# Fitting a minibinder to a Dabb family protein

This site on a Dabb family protein mixes greasy valines, leucines and aromatic rings with amides, histidines and charged side chains. A binder has to cover the nonpolar surface while giving any polar group it buries a substitute for the water it displaces.

The target sequence: MEKLVTEVVRHIVIWKLKETDPGQKFRILEEFRSRLLALKNEIPGITGMEVKFNAEKASASNDDIVLIADFTDWKALNDYQVHPAHQNLVSWVSAVRISRSAIDYEI

The starting minibinder, 87 residues long: HQNLSDEERARLGAEYLSALFEDGDDAAVRRLFALAGAGNFEEQMDRFVDYYFAKNPDLSPERRQLVESLRALARRLGPDPDQLFEL

Folding the sequences together gives this model.
């Protein structure tokens, strides 16, 4: 192996939202997904991005929304976290979520 | 090191910035914030970023923007970097 082989890094984040009214929650979920997906076009190094909601058939006690994003390498993930577009969204997310859980790993 | 000169401290801070932005080493964020926090946090962070830019005069505008974003975040967050990791 050379000095460093760049590995795709998978970033998974799951949030639970504060809102409990189904209609209002769905509007927040749609905005959250829309704003997350926009980052793919604004921030370099994202090779894949999925945003999915907890299914209507699933337990309501589950968390509400997941981001699954792939980055070209660890550098791209770090760049994403400090990027102005990401940080602009952070305040909005912090206002709507109760909890956040995340893992990162190489694929 | 408690006894680092101002120059040595600025160089070390710039090395942590290099580890973060060139190597993707997110542990460097904690070291960077801890080093800045040993003094006046905002002044130290500004010195580290200035030294980093002086050593990297040919950074693209995009790379400069990322480093400037970290400087701005540091001013808002203070010495605790955990808030960087929301999304």

Binding has not been measured, so every structure and outcome here is a computed prediction. Each mutant is built on, and compared with, the best design so far, called the reference.

## Leucine 66 to valine

Does this mutation improve or worsen binding? It is predicted to worsen it greatly. In the reference, Leu66 on the binder's fourth helix rests against the target's Asp79, Val82 and His83. With valine, no reliable binding arrangement emerges. Being shorter and branched close to the backbone, valine may fail to reach across that patch.

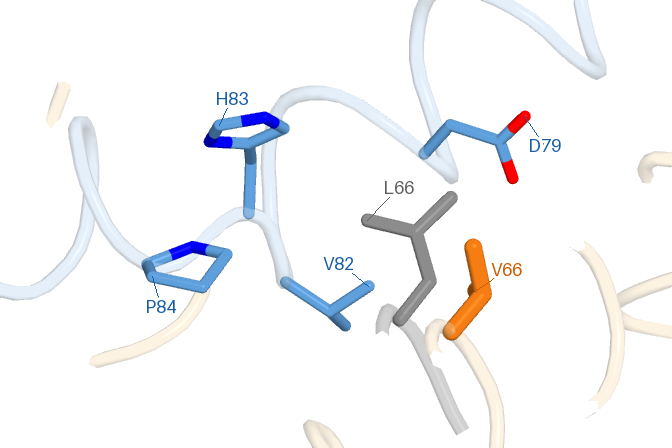
Leucine 66 to valine, with the old side chain gray, the new one orange, and target Asp79, Val82, His83 and Pro84 blue. Here and below, any dashes link polar atoms that lie close in one sampled model; only those that persist from model to model count as bonds in the text.

## Glutamate 86 to tryptophan

How does this swap affect the bound state? Its predicted stability is essentially unaltered, so the reference stays. Glu86, in the binder's tail, forms a salt bridge with target Arg97. Tryptophan gives that up but lies against target Ser94, Arg97 and Arg100 and adds a backbone hydrogen bond to Trp15, which plausibly compensates.

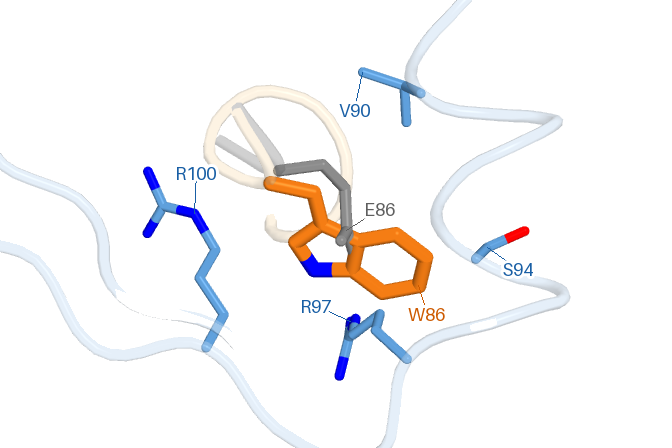
Glutamate 86 to tryptophan, beside target Val90, Ser94, Arg97 and Arg100.

## Leucine 66 to valine, leucine 87 to tyrosine

Would this pair be an upgrade? No, it is a large predicted downgrade. The binder's last residue, Leu87, normally nestles in a pocket formed by target Trp15, His86, Leu89, Val90 and Val93. This mutant cannot be placed with confidence, but valine 66 alone has that effect, so we learn little about tyrosine.

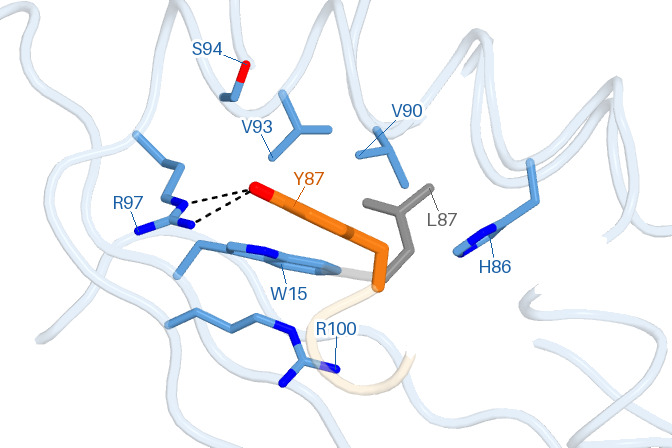
Leucine 87 to tyrosine, near target Trp15, His86, Val90 and Val93.

## Leucine 66 to methionine, leucine 70 to arginine

Is it true that these mutations impair recognition? Yes, severely, according to the prediction. Binder Leu66 covers target Val82, which binder Leu70, a helical turn away, only grazes. The mutant has no dependable fit. Flexible methionine may pack less well, or arginine may bring charge too near a nonpolar patch.

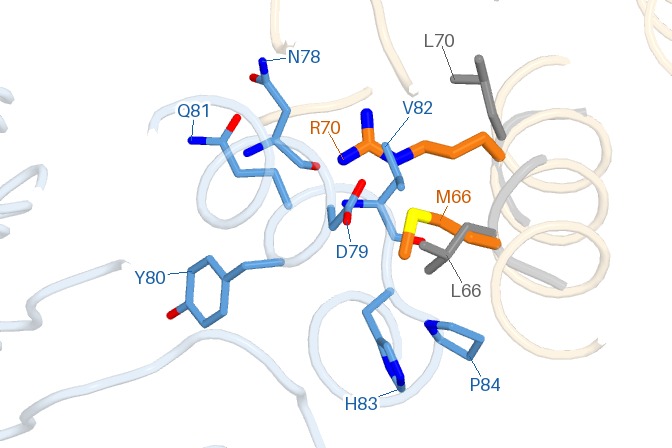
Leucine 66 to methionine and leucine 70 to arginine, overlaid on the reference pose near target Asp79, Val82 and His83.

## Phenylalanine 21 to aspartate, leucine 66 to asparagine

Is binding better or worse with these two? It is predicted to be far worse. Phe21, on the binder's first helix, joins Leu66 in covering target Val82. With both made polar, the binder finds no convincing position, probably because the valine loses its hydrophobic partners.

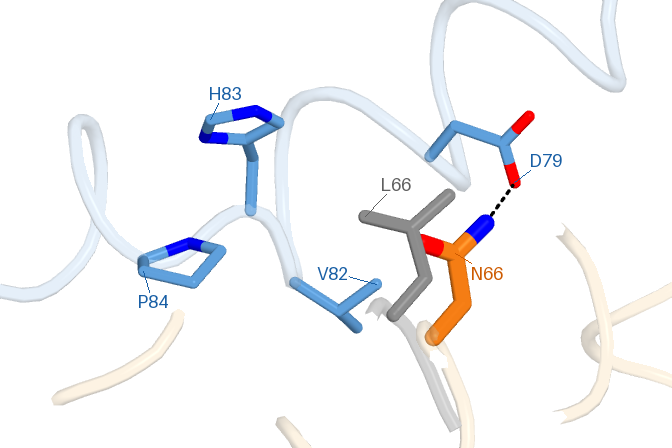
Leucine 66 to asparagine, facing target Asp79, Val82, His83 and Pro84.

## Glycine 24 to glutamine, phenylalanine 85 to leucine

What happens to the bound state here? It is strongly destabilised in the model. The backbone of binder Gly24, in a loop, hydrogen bonds to target Asn78, while binder Phe85 leans on target Gln81 and bonds through its backbone to Arg100. The mutant's placement is too uncertain to show which change does the damage.

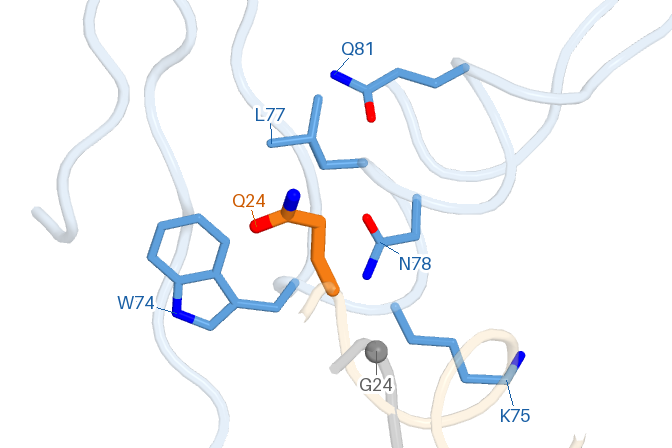
Glycine 24 to glutamine, overlaid on the reference pose near target Trp74, Lys75 and Asn78.

## Leucine 87 to glutamate

Suppose the binder ends in glutamate. Is that an upgrade? No, the prediction is more of a wash, and the reference stays. Leucine fills the pocket and makes backbone hydrogen bonds to target His11 and Tyr80, whereas glutamate merely brushes target Arg97 and Arg100. The binder also loses Phe85's backbone bond and Glu86's salt bridge. The contacts do not explain why this costs so little.

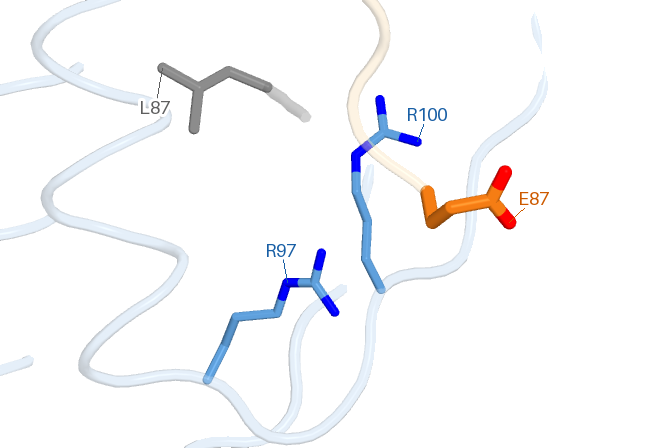
Leucine 87 to glutamate near target Arg97 and Arg100, with the old binder overlaid on the new pose.

## Glycine 24 to serine

Would this mutation impair recognition? Yes, predicted recognition suffers badly. Binder Gly24 offers its backbone to target Asn78, and with serine no trustworthy complex forms. The loop may need a backbone shape that glycine adopts easily, or may lack room for a side chain.

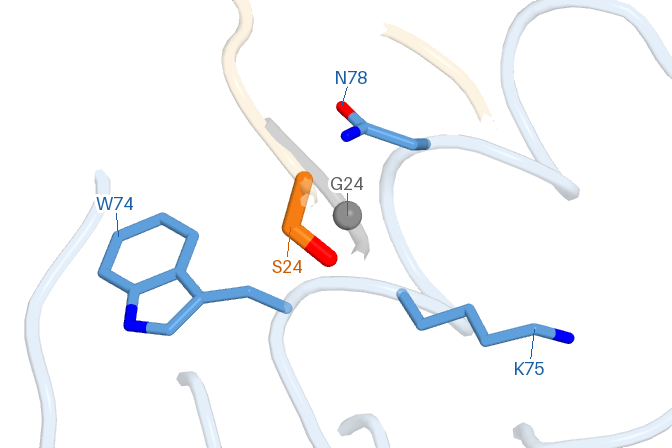
Glycine 24 to serine, beside target Trp74, Lys75 and Asn78.

## Leucine 20 to phenylalanine

Does phenylalanine here help or hurt? It helps predicted binding, and this mutant becomes the reference. Leu20, on the binder's first helix, touches target Asn78. Phenylalanine keeps that contact, adds a backbone hydrogen bond to it and reaches Val82, so the larger ring seems to cover this surface more fully. Elsewhere, binder Leu73 meets target Val82, binder Arg76 bonds to target Gln87, and binder Glu86 touches target Val93.

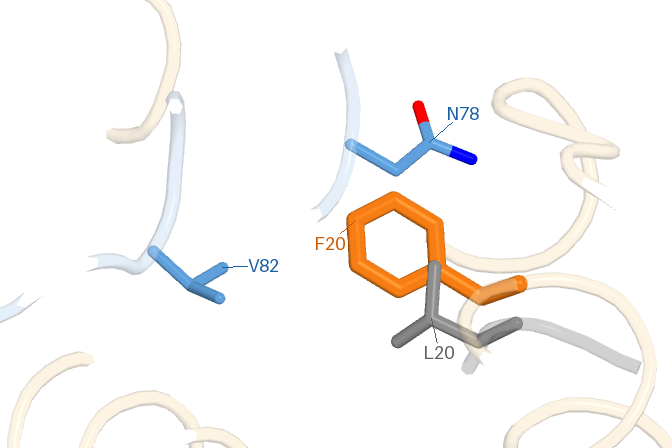
Leucine 20 to phenylalanine, against target Asn78 and Val82.

## Serine 69 to threonine, leucine 87 to valine

How does the bound state respond to this pair? It is predicted to be destabilised. Ser69, on the binder's fourth helix, hydrogen bonds to the backbone of target Val82 and touches Pro84, while threonine hardly engages either. In the pocket, valine gains target Trp15 but loses Leu36, Tyr80 and Leu89. Both mutations shed contacts, so either could be responsible.

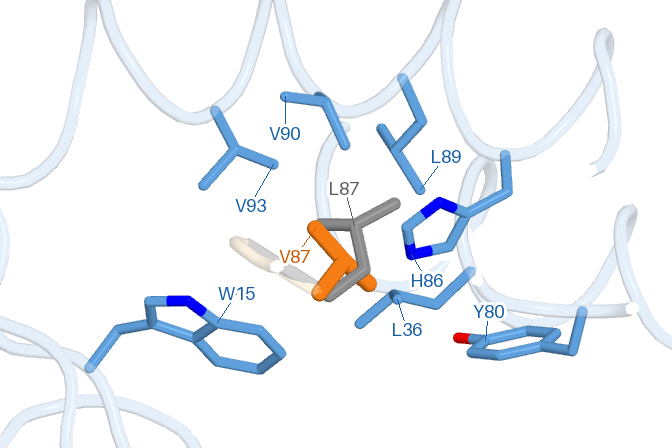
Leucine 87 to valine, among target Trp15, Leu36, Tyr80, Leu89 and Val93.

## Phenylalanine 20 to leucine, leucine 84 to tryptophan

Would swapping these in be an upgrade? No, a steep downgrade is predicted, with no settled pose. Binder Phe20 covers target Asn78 and Val82, while Leu84 in the binder's tail only skims the surface. Restoring Leu20 alone recreates the starting design, which docks in the model, so the bulky tryptophan is the likelier reason the pose is lost.

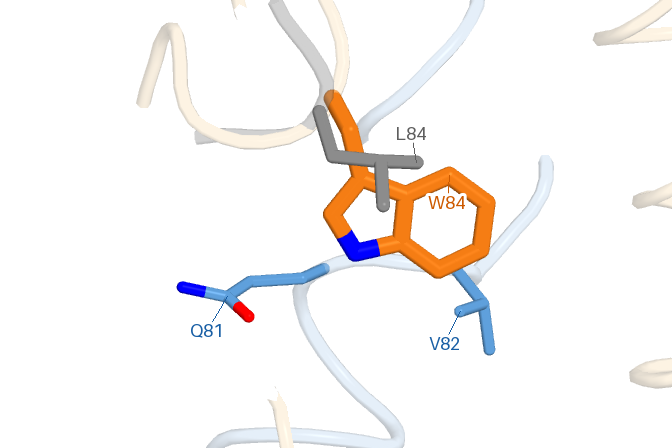
Leucine 84 to tryptophan, beside target Gln81 and Val82.

## Glycine 24 to methionine

Is recognition impaired by methionine here? Yes, sharply, in the prediction. Binder Gly24 now only grazes target Trp74, Lys75 and Asn78, yet replacing it leaves no credible complex. Small polar serine and long nonpolar methionine fare alike, suggesting that the loop needs glycine itself.

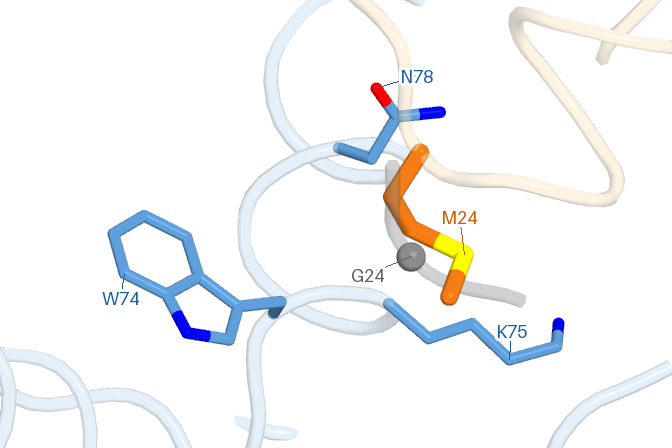
Glycine 24 to methionine, near target Trp74, Lys75 and Asn78.

## Phenylalanine 21 to tyrosine, serine 69 to valine

Do these mutations improve or worsen binding? They worsen predicted binding greatly, leaving the binder's position uncertain. In the reference, binder Phe21 rests on target Val82, whose backbone hydrogen bonds to binder Ser69. Tyrosine adds a hydroxyl near a nonpolar contact, while valine removes the hydroxyl that makes the bond. Either could upset the fit.

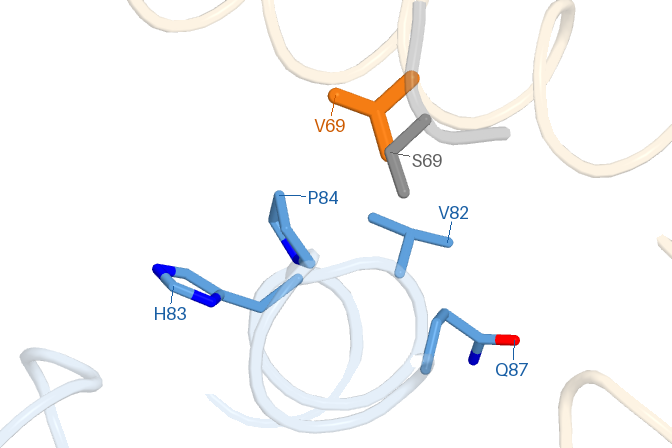
Serine 69 to valine, beside target Val82, His83, Pro84 and Gln87.

## Aspartate 26 to glutamine, leucine 87 to methionine

What is this pair's impact on the bound state? It is greatly stabilised in the model, and both mutations enter the reference. Methionine keeps the backbone bonds to target His11 and Tyr80, and trades packing against Leu36 and Tyr80 for Trp15. On the binder's second helix, aspartate barely reaches target Asn78, and glutamine lightly brushes Leu77, Asn78, Gln81 and Asp104. A pliable pocket residue might help, as might removing a negative charge near target Asp104, but these modest contact changes do not explain so large a gain.

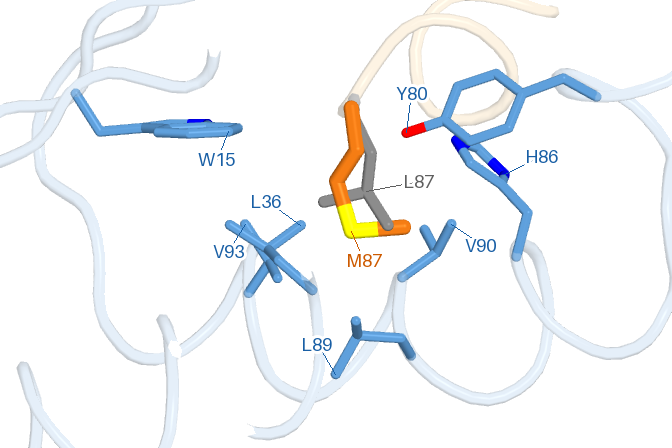
Leucine 87 to methionine, among target Trp15, Leu36, Tyr80, His86 and Val93.

## Aspartate 23 to arginine, glutamine 26 to asparagine

Would these two be an upgrade? Yes, a predicted upgrade, and this mutant becomes the reference. Where glutamine only skims the target, the shorter asparagine sits against target Trp74 and hydrogen bonds to Asn78 and Gln81. Binder Asp23 grazes target Lys75, and arginine makes no lasting contact. Elsewhere, binder Glu86 gains hydrogen bonds to target Trp15 and Ser94, while binder Gly24 loses a backbone bond to target Asn78. Asparagine's bonds could explain the gain, but neither mutation is tried alone.

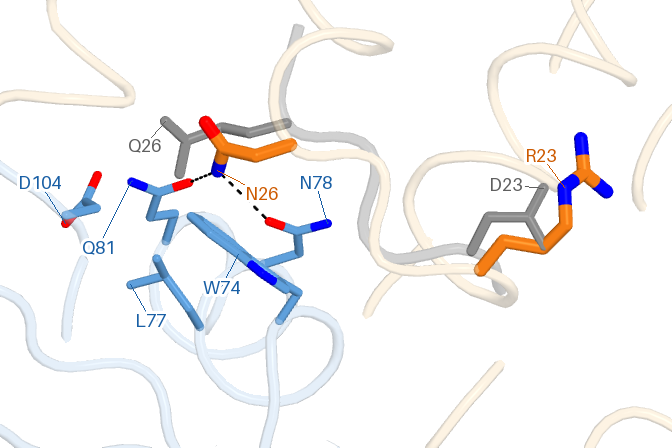
Glutamine 26 to asparagine and aspartate 23 to arginine, with target Trp74, Asn78 and Gln81.

## Phenylalanine 85 to glutamate, methionine 87 to serine

Is it true that this pair impairs recognition? Yes, predicted recognition is impaired. Both binder positions keep their backbone hydrogen bonds, but glutamate loses phenylalanine's contact with target Gln81, and serine touches only target His86 in the pocket that methionine fills. Neighbouring binder Glu86 also loses its side-chain bonds to target Trp15 and Ser94. Backbone bonds apparently cannot make up for the missing packing.

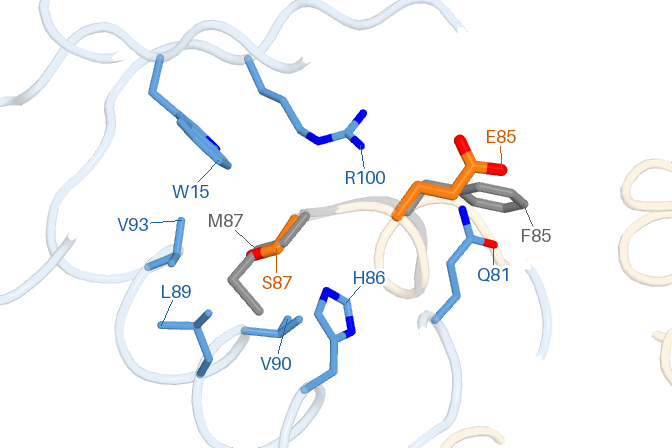
Methionine 87 to serine and phenylalanine 85 to glutamate, near target Trp15, Gln81, His86 and Arg100.

## Phenylalanine 20 to serine, glutamate 86 to glutamine

Does binding get better or worse here? It is predicted to get far worse. Serine hydrogen bonds to target Asn78 but loses the ring's packing against Asn78 and Val82. Glutamine replaces the salt bridge to target Arg97 with a hydrogen bond and no longer reaches Val93. Binder Asn26 also loses its hold on target Trp74, Asn78 and Gln81, so both ends of the interface seem to loosen.

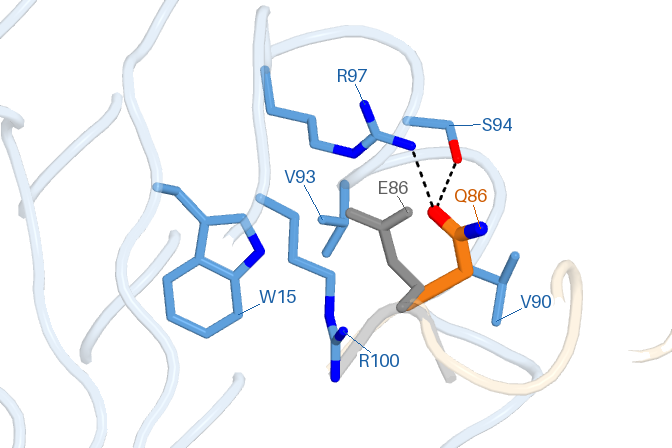
Glutamate 86 to glutamine, beside target Trp15, Val90, Ser94 and Arg97.

## Leucine 73 to tyrosine, methionine 87 to histidine

How do these mutations affect the bound state? It is destabilised in the prediction. On the binder's fourth helix, tyrosine touches target Gln87 just as leucine does. Histidine keeps only target Val90 from methionine's pocket contacts and loses the backbone bonds to His11 and Tyr80, while binder Glu86 lets go of target Trp15 and Val90. The rigid, polar ring may suit the pocket poorly, though tyrosine could also contribute.

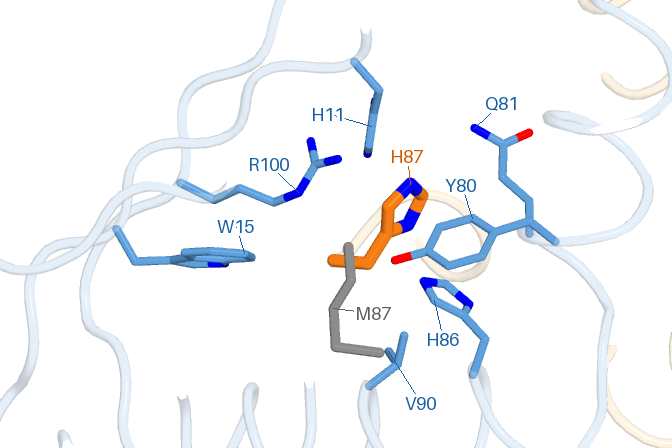
Methionine 87 to histidine, near target His11, Trp15, Tyr80 and Val90.

## What this target wants from a binder

The best design overall carries leucine 20 to phenylalanine, aspartate 23 to arginine, aspartate 26 to asparagine and leucine 87 to methionine. It is predicted to bind far better than the start, with a confidently modelled interface.

Its sequence: HQNLSDEERARLGAEYLSAFFERGDNAAVRRLFALAGAGNFEEQMDRFVDYYFAKNPDLSPERRQLVESLRALARRLGPDPDQLFEM

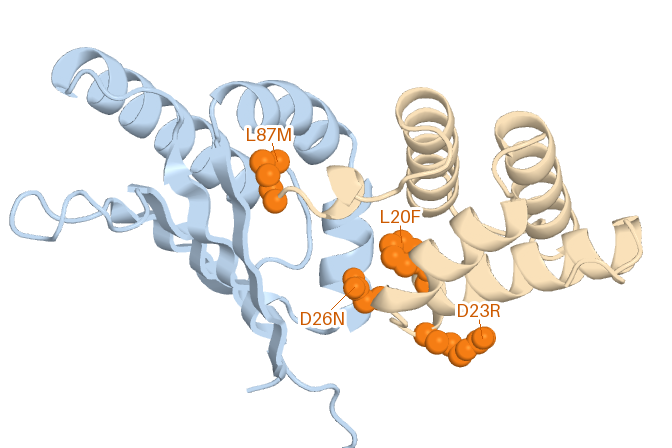
The final complex, with the target pale blue, the binder pale orange, and side chains that differ from the start as orange spheres.

The predictions favor hydrophobic cover for target Val82, supplied by binder Phe20, Phe21, Leu66 and Leu70. Around that patch they favor short polar side chains: binder Ser69 bonding to the backbone of target Val82, and binder Asn26 bonding to target Asn78 and Gln81. Binder Arg63 adds a salt bridge to target Asp79, though no mutant tests it.

In the binder's tail, they favor Phe85 against target Gln81 and a long nonpolar residue such as methionine at position 87, with backbone bonds to target His11, Tyr80 and Arg100. Mutants ending in valine, serine or histidine fare worse, although each carries a second mutation and glutamate alone is unexpectedly neutral. Binder position 86 accepts either glutamate's salt bridge or tryptophan's packing.

The clearest things to avoid are replacing binder Gly24 or Leu66 and bringing more polar side chains into the cover over target Val82. Every mutant that does any of these is predicted to bind far worse.